The target is a bacterial ABM domain-containing protein.

Target sequence: MSGVTLTGTLTCATTGEAALVRRLLPAHIAASRAEPGCLRFDVTPRACGRVWDVSEEFTCADAFDAHQRRTQASLWGSATAHITRAFTRSEGPAG

Starting nanobody, numbered sequentially along the chain: DVQLVESGGGVVQPGGSLRLSCVASGYSSSIYEAGWYRQAPGKEREKVAHIDSDGTTYYADSAKGRFTISRDESKNTVYLQMNSLRPEDTAAYYCRANWSILSPTYWGQGTLVTVSS

Predicted starting complex, target first:
Amino acid sequence: MSGVTLTGTLTCATTGEAALVRRLLPAHIAASRAEPGCLRFDVTPRACGRVWDVSEEFTCADAFDAHQRRTQASLWGSATAHITRAFTRSEGPAG
Amino acid sequence: DVQLVESGGGVVQPGGSLRLSCVASGYSSSIYEAGWYRQAPGKEREKVAHIDSDGTTYYADSAKGRFTISRDESKNTVYLQMNSLRPEDTAAYYCRANWSILSPTYWGQGTLVTVSS
Repeated sequence: MSGVTLTGTLTCATTGEAALVRRLLPAHIAASRAEPGCLRFDVTPRACGRVWDVSEEFTCADAFDAHQRRTQASLWGSATAHITRAFTRSEGPAG
Repeated sequence: DVQLVESGGGVVQPGGSLRLSCVASGYSSSIYEAGWYRQAPGKEREKVAHIDSDGTTYYADSAKGRFTISRDESKNTVYLQMNSLRPEDTAAYYCRANWSILSPTYWGQGTLVTVSS
């Protein structure tokens, strides 16, 4: 089974978007790290306060798909859907 | 700098017990959350147990009733007590920890557990 890694950035266009991310992100991180197939879920703000570096790793594609479904159904998913994401997905042997 | 070092693995007969330790160093603060994972050859790494920042625990179905995760904040150490071990528990066991909600995720190098007669 191939593990899934997702890396990239979340970029807020406005201070309003940045405030929304700061408010909702802690619960999203906690829920993601609790998922059985989540190996890493790092979302770290840059000094500018408008960009977050994203680094996620999951045991397999099914685990990543489950994460995506939970995320899409969550308050985080609906409230931040419009915020610009620049992600690269890669697959490889699960660690 | 930051390190997680697992110990306590070994060879044990079915029904036996082992206690794994994960010693954390490199930050001045206590571990925020931690978990134990395992990976048998040819299999996916799976979460076995997790302890969150308020002490709430989670266990995989395969571990419930047999394994207990705990931590000692004075030693910055996370434990996995494994009882009633079975051959299917044979795996490399890895510690994962975060020092805050926004910190990077850290992994140890693993400790091997072999359950065989």

All structures and binding outcomes described here come from computed predictions rather than measurements.

## Step 1: Position 96

If the binder is given R to Y at position 96, it is predicted to bind the target worse. In the starting design, this CDR3 arginine hydrogen-bonds to the backbone of target C38. The variant cannot be placed reliably on the target, so a poor fit for the rigid ring is only an inference. The starting sequence remains the working design.

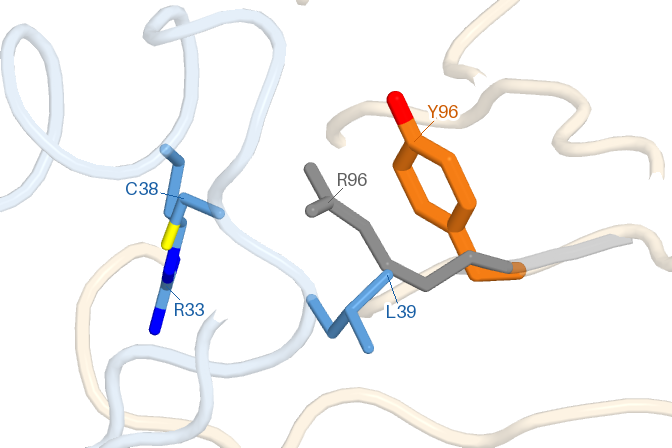
R to Y at position 96, overlaid on the earlier pose, with the old side chain gray, the new one orange and target R33, C38 and L39 blue. Here and below, any dashes link polar atoms that lie close in one sampled model; only those that persist from model to model count as bonds in the text.

## Step 2: Positions 58, 100 and 105

With Y to P at position 58, S to D at position 100 and T to V at position 105, the binder's predicted hold is weaker. Position 58, in CDR2, loses its faint contact with target P36, and binder D100 lacks the backbone hydrogen bond to target R33. Binder V105 bonds through its backbone to target R40 and D42 but has no hydroxyl to offer D42. The salt bridge from binder E33 to target R33 also disappears. No single substitution can be blamed, and none is kept.

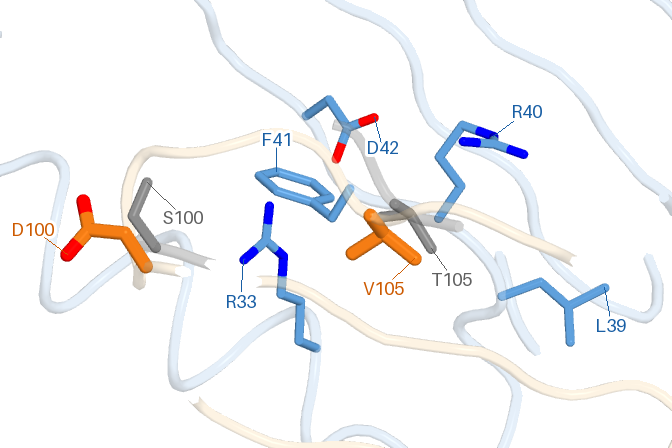
T to V at position 105 and S to D at position 100, with target R33 and L39 to D42.

## Step 3: Position 101

The variant with I to M at position 101 is predicted to perform on par with the working design. This CDR3 isoleucine rests against P26, I29 and A30 on a target helix. Methionine still reaches P26 and I29, which may suffice, although binder S100 and S103 lose their backbone bonds to target R33. Isoleucine stays.

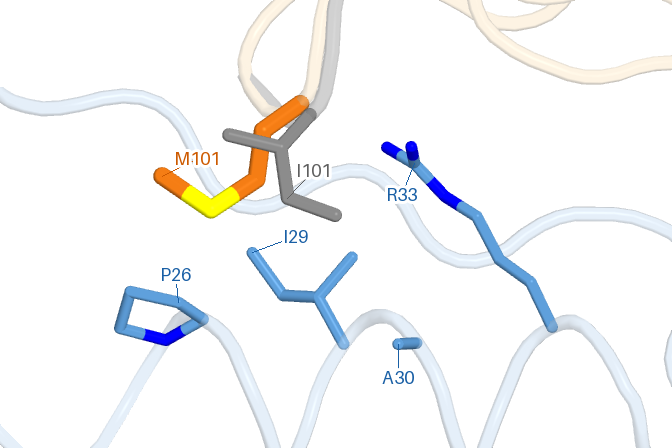
I to M at position 101, with target P26, I29, A30 and R33.

## Step 4: Positions 58 and 98

Introducing Y to F at position 58 and N to S at position 98 brings a large decline in predicted binding. Binder Y58 only grazes target P36, whereas N98, in CDR3, lies against target R33. Serine may be too short to preserve that contact, but the variant has no dependable pose and the two effects cannot be separated. Both are discarded.

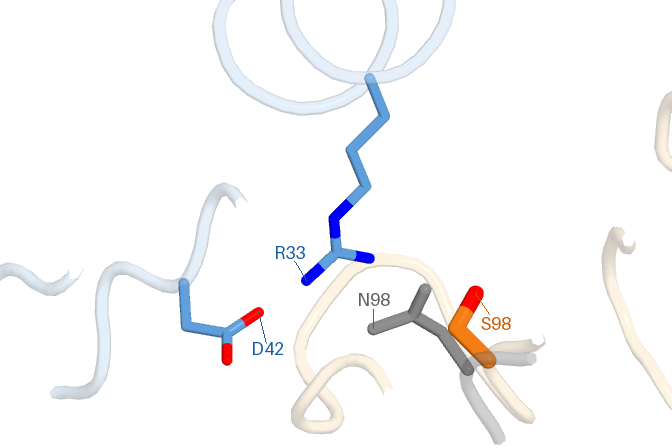
N to S at position 98, with target R33 and D42.

## Step 5: Positions 100 and 103

Given S to E at position 100 and S to R at position 103, the binder is expected to bind far worse. Both CDR3 serines hydrogen-bond to target R33 through their backbones. No credible complex emerges for the variant, perhaps because long, charged side chains disturb the loop shape behind those bonds. The serines are retained.

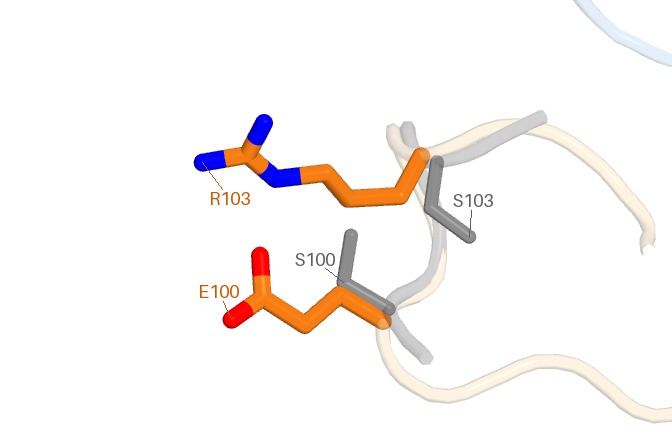
S to R at position 103 and S to E at position 100, with no target residue near enough to draw.

## Step 6: Position 101

With I to D at position 101, the binder's modelled hold is much weaker. Isoleucine covers the nonpolar patch of target P26, I29 and A30, where a carboxylate would probably shed water without finding a partner. The variant's placement is uncertain, and it is set aside.

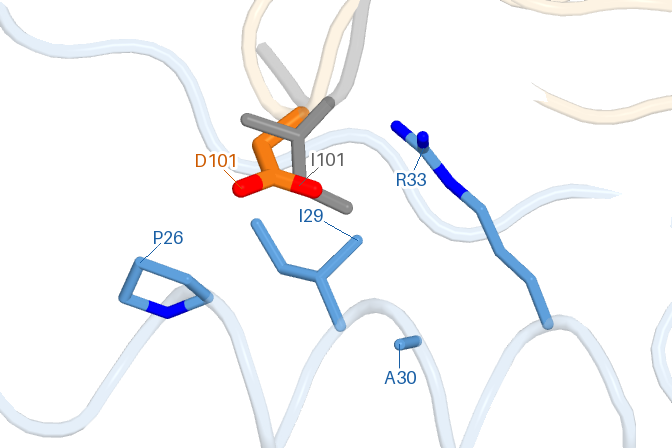
I to D at position 101, with target P26, I29, A30 and R33.

## Step 7: Positions 54 and 58

The variant with D to E at position 54 and Y to W at position 58 is predicted to outperform the working design. Both lie in CDR2, and neither acid at position 54 touches the target consistently. Binder W58 packs against target P36, which tyrosine only brushes. The larger ring is the plausible source of the gain, though it is not tested alone. Both substitutions enter the working design.

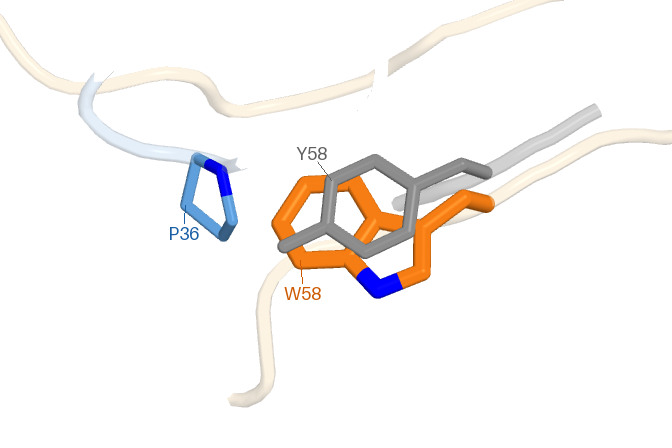
Y to W at position 58, with target P36.

## Step 8: Position 101

Introducing I to R at position 101 produces a steep decline in computed binding, with no trustworthy pose. Arginine would bring charge to the nonpolar patch that isoleucine covers, close to the target's own R33. Since aspartate also fares badly, the site appears to disfavor either charge. Isoleucine is kept.

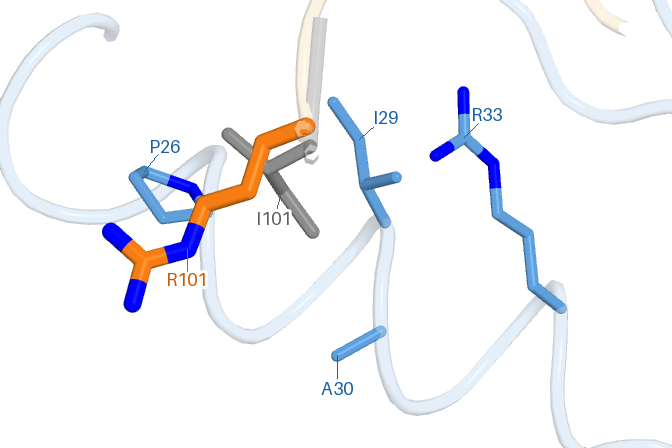
I to R at position 101, with target P26, I29, A30 and R33.

## Step 9: Positions 58 and 98

If the binder receives W to F at position 58 and N to D at position 98, it is predicted to bind far worse. The pair shrinks the ring on target P36 and puts an acid in place of the amide against target R33. An attraction to that arginine might be expected, but no reliable complex shows one or reveals which change is costly. Neither is adopted.

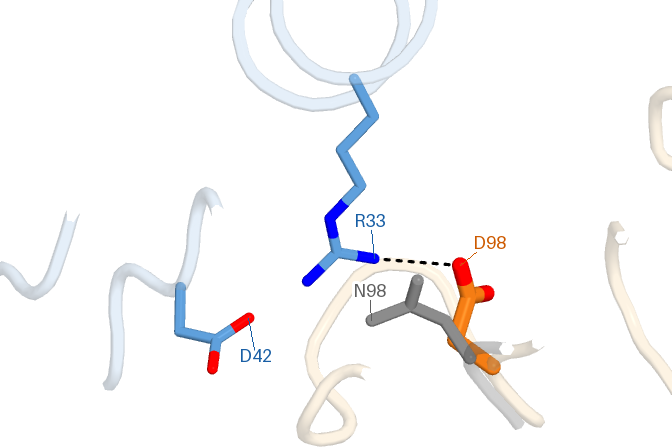
N to D at position 98, with target R33 and D42.

## Step 10: Positions 100 and 101

With S to A at position 100 and I to L at position 101, the predicted hold is essentially unchanged. Like methionine, leucine contacts target P26 and I29 but not A30, and binder positions 100 and 103 again lose their backbone bonds to target R33. Nonpolar cover of the helix seems to matter more than exact shape. The working design stays as it is.

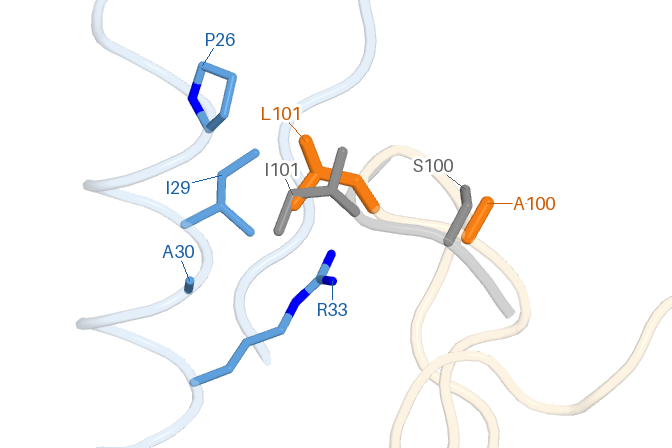
I to L at position 101 and S to A at position 100, with target P26, I29, A30 and R33.

## Step 11: Positions 98, 99 and 101

The variant with N to R at position 98, W to L at position 99 and I to L at position 101 is predicted to perform far worse than the working design. Its pose is unresolved. Leucine at 101 is tolerated in the previous step, so suspicion falls on the others: binder R98 could repel target R33, and binder W99, despite lacking steady target contact, may support the loop. All three are dropped.

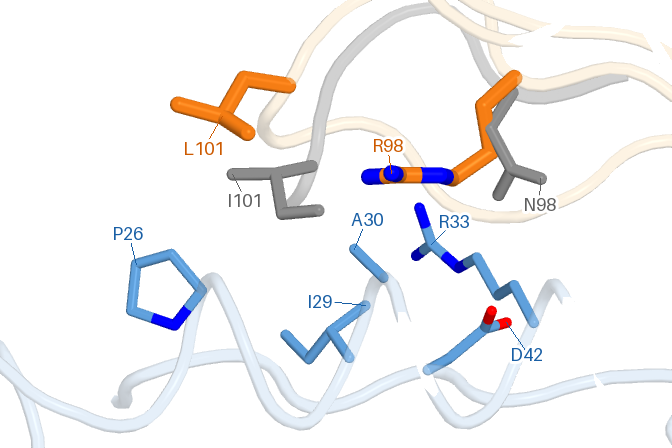
I to L at position 101 and N to R at position 98, overlaid on the earlier pose, with target P26, I29, A30, R33 and D42.

## Step 12: Position 98

Introducing N to Y at position 98 yields an improvement in predicted binding. Tyrosine preserves the packing against target R33 and adds a hydrogen bond to the backbone of target F41. Its ring and hydroxyl thus span helix and strand, which apparently outweighs the loss of the bond from binder W107 to the target L39 backbone. Y98 joins the working design.

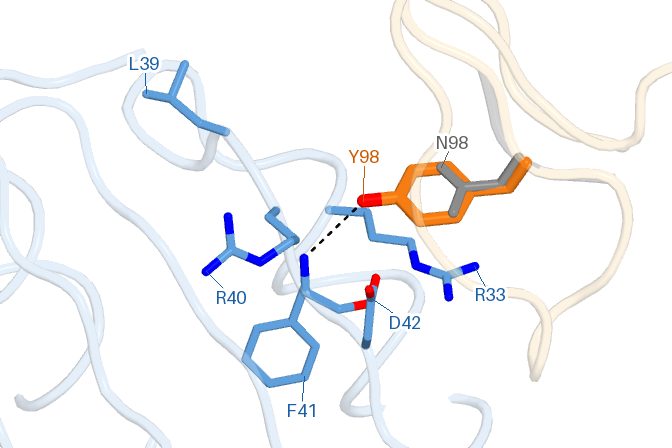
N to Y at position 98, with target R33 and L39 to D42.

## Step 13: Position 98

Given Y to Q at position 98, the binder is expected to bind much worse. Glutamine still touches target R33 but misses the F41 backbone. Binder E33 and K47 also lose their contacts with R33, including the salt bridge, although binder W107 regains its bond to target L39. The ring may therefore help organize its neighbors, and tyrosine stays.

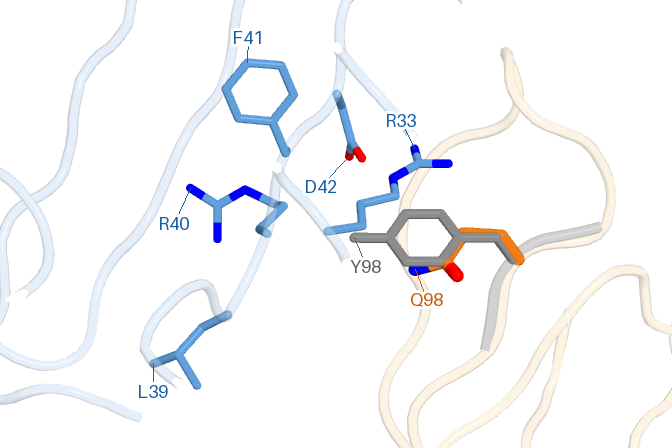
Y to Q at position 98, with target R33 and L39 to D42.

## Step 14: Positions 58 and 105

With W to Y at position 58 and T to S at position 105, the computed hold is weaker. Binder Y58 meets target A34 instead of P36. Binder S105 keeps the hydrogen bonds to target D42 but, lacking threonine's methyl group, no longer packs against target R40. Either loss could contribute, and neither substitution is kept.

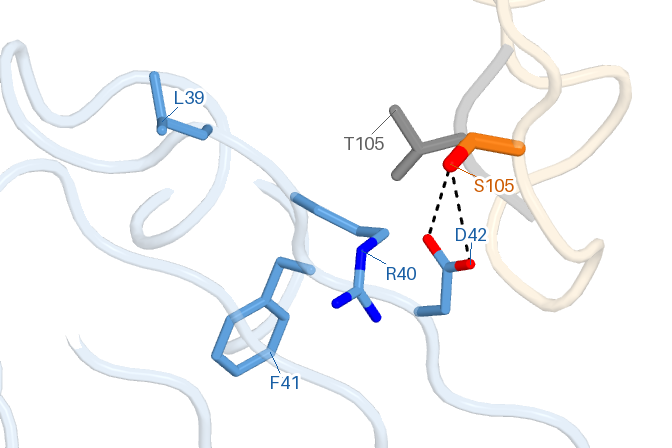
T to S at position 105, with target L39, R40, F41 and D42.

## Step 15: Positions 101 and 104

The variant with I to P at position 101 and P to T at position 104 is expected to perform far below the working design. Binder I101 covers the target helix, while P104 only skims target D42. Relocating a proline plausibly reshapes CDR3, though there is no reliable pose to confirm this. The pair is rejected.

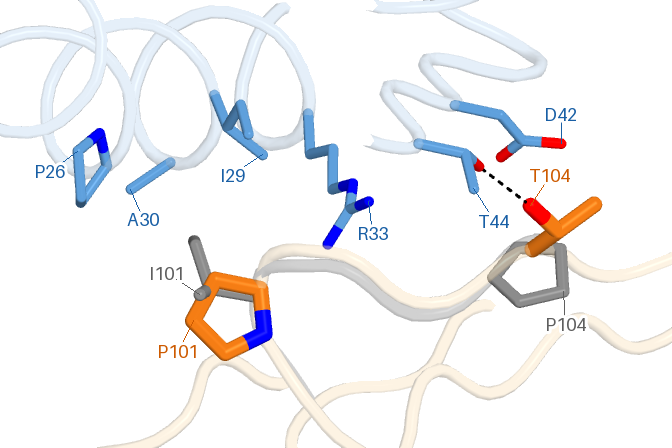
I to P at position 101 and P to T at position 104, with target P26, I29, A30, R33, D42 and T44.

## Step 16: Positions 104 and 105

Introducing P to V at position 104 and T to S at position 105 gives a decline in modelled binding. Valine makes only glancing contact with target D42 and T44, and serine again gives up target R40. In the binder framework, Y37 loses its bond to target C38, and K47 shifts from target A34 and P36 to E35 and C38. The new contacts seem not to repay those lost, and the working design is unchanged.

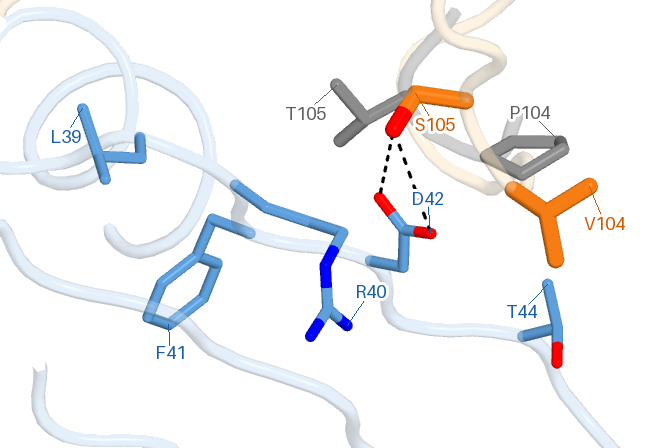
T to S at position 105 and P to V at position 104, with target L39 to D42 and T44.

## Step 17: Positions 96, 104 and 105

If the binder is given R to A at position 96, P to V at position 104 and T to S at position 105, it is predicted to bind better. Alanine forfeits the bonds that R96 makes in the working design to the backbones of target R33 and C38. However, binder V104 now packs against target D42, S105 keeps the bonds to it, and framework residues E44 and R45 reach target T59.

Only alanine distinguishes this variant from the previous one, so it accounts for the reversal in this setting. Removing a bulky residue may let the surfaces settle together, a reading consistent with the poor result for tyrosine here. All three substitutions are carried forward.

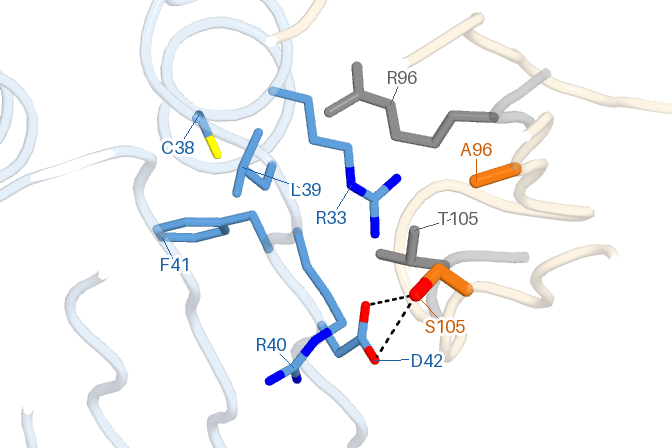
T to S at position 105 and R to A at position 96, with target R33 and C38 to D42.

## Step 18: Position 105

With S to H at position 105, the predicted hold is far weaker. Histidine gains contacts with target L39 and R40 but loses the side-chain hydrogen bond to D42. Binder R45 also leaves target L39, and binder S100 loses its bond to target R33. As with valine here, the missing hydroxyl is a plausible cost. Serine remains.

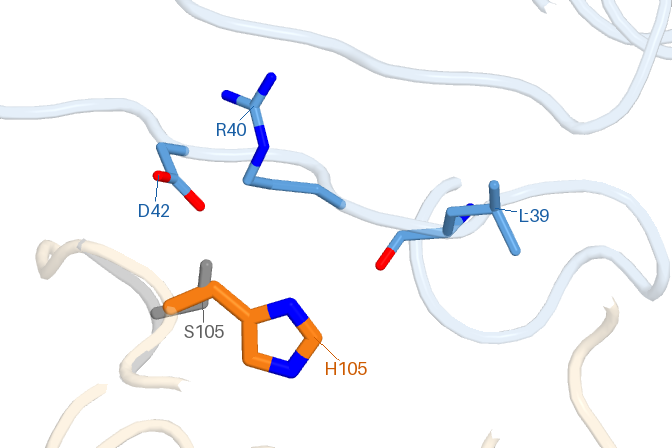
S to H at position 105, with target L39, R40 and D42.

## Step 19: Position 103

The variant with S to K at position 103 is predicted to perform far worse than the working design. Serine bonds through its backbone to target R33, whereas the lysine variant finds no convincing placement. Together with the earlier arginine variant, this suggests that a long, positive side chain does not suit this part of the loop. Lysine is not adopted.

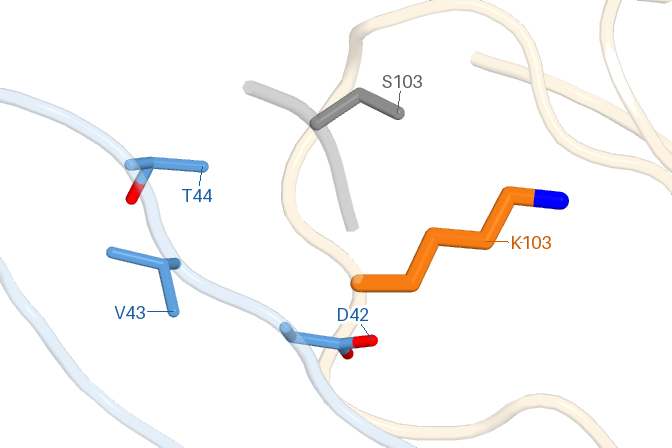
S to K at position 103, overlaid on the earlier pose, with target D42, V43 and T44.

## The resulting design

The best design is that of step 17, which is predicted to bind far better than the start and has a confidently modelled interface. Its new residues are E54, W58, A96, Y98, V104 and S105.

Final sequence: DVQLVESGGGVVQPGGSLRLSCVASGYSSSIYEAGWYRQAPGKEREKVAHIDSEGTTWYADSAKGRFTISRDESKNTVYLQMNSLRPEDTAAYYCAAYWSILSVSYWGQGTLVTVSS

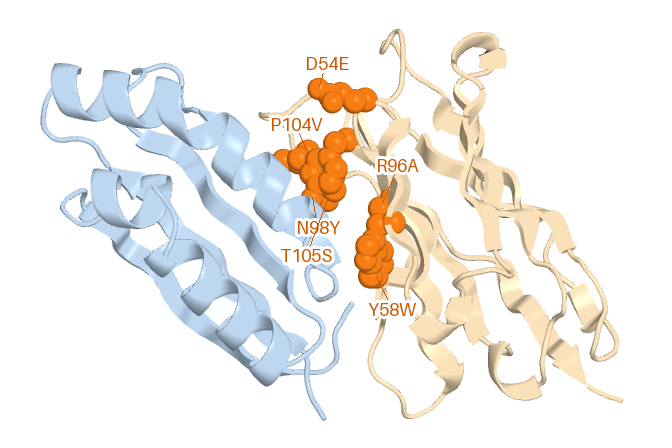
The whole final complex, with the target pale blue, the binder pale orange and side chains that differ from the start as orange spheres.

The predictions favor a binder whose CDR3 surrounds target R33 while engaging the neighboring strand. They prefer tyrosine at binder position 98, reaching target R33, F41 and D42, and a nonpolar isoleucine, leucine or methionine at 101, over target P26 and I29. Small residues suit binder positions 100 and 103, and a small hydroxyl side chain at 105 pairs with target D42. Binder V104 and S105 are favored together only when accompanied by A96.

Outside CDR3, the favored design places W58 on target P36, a gain seen together with binder E54. It retains the salt bridge from binder E33 to target R33, with framework Y37 and R45 against target L39 and binder K47 bonded to the target backbone. The predictions argue against charge at binder position 101, long positive side chains at 103, tyrosine at 96, histidine at 105 and giving up the ring at 98. Less certainly, because they are tried only in combination, they also disfavor acids at 100 and proline at 101.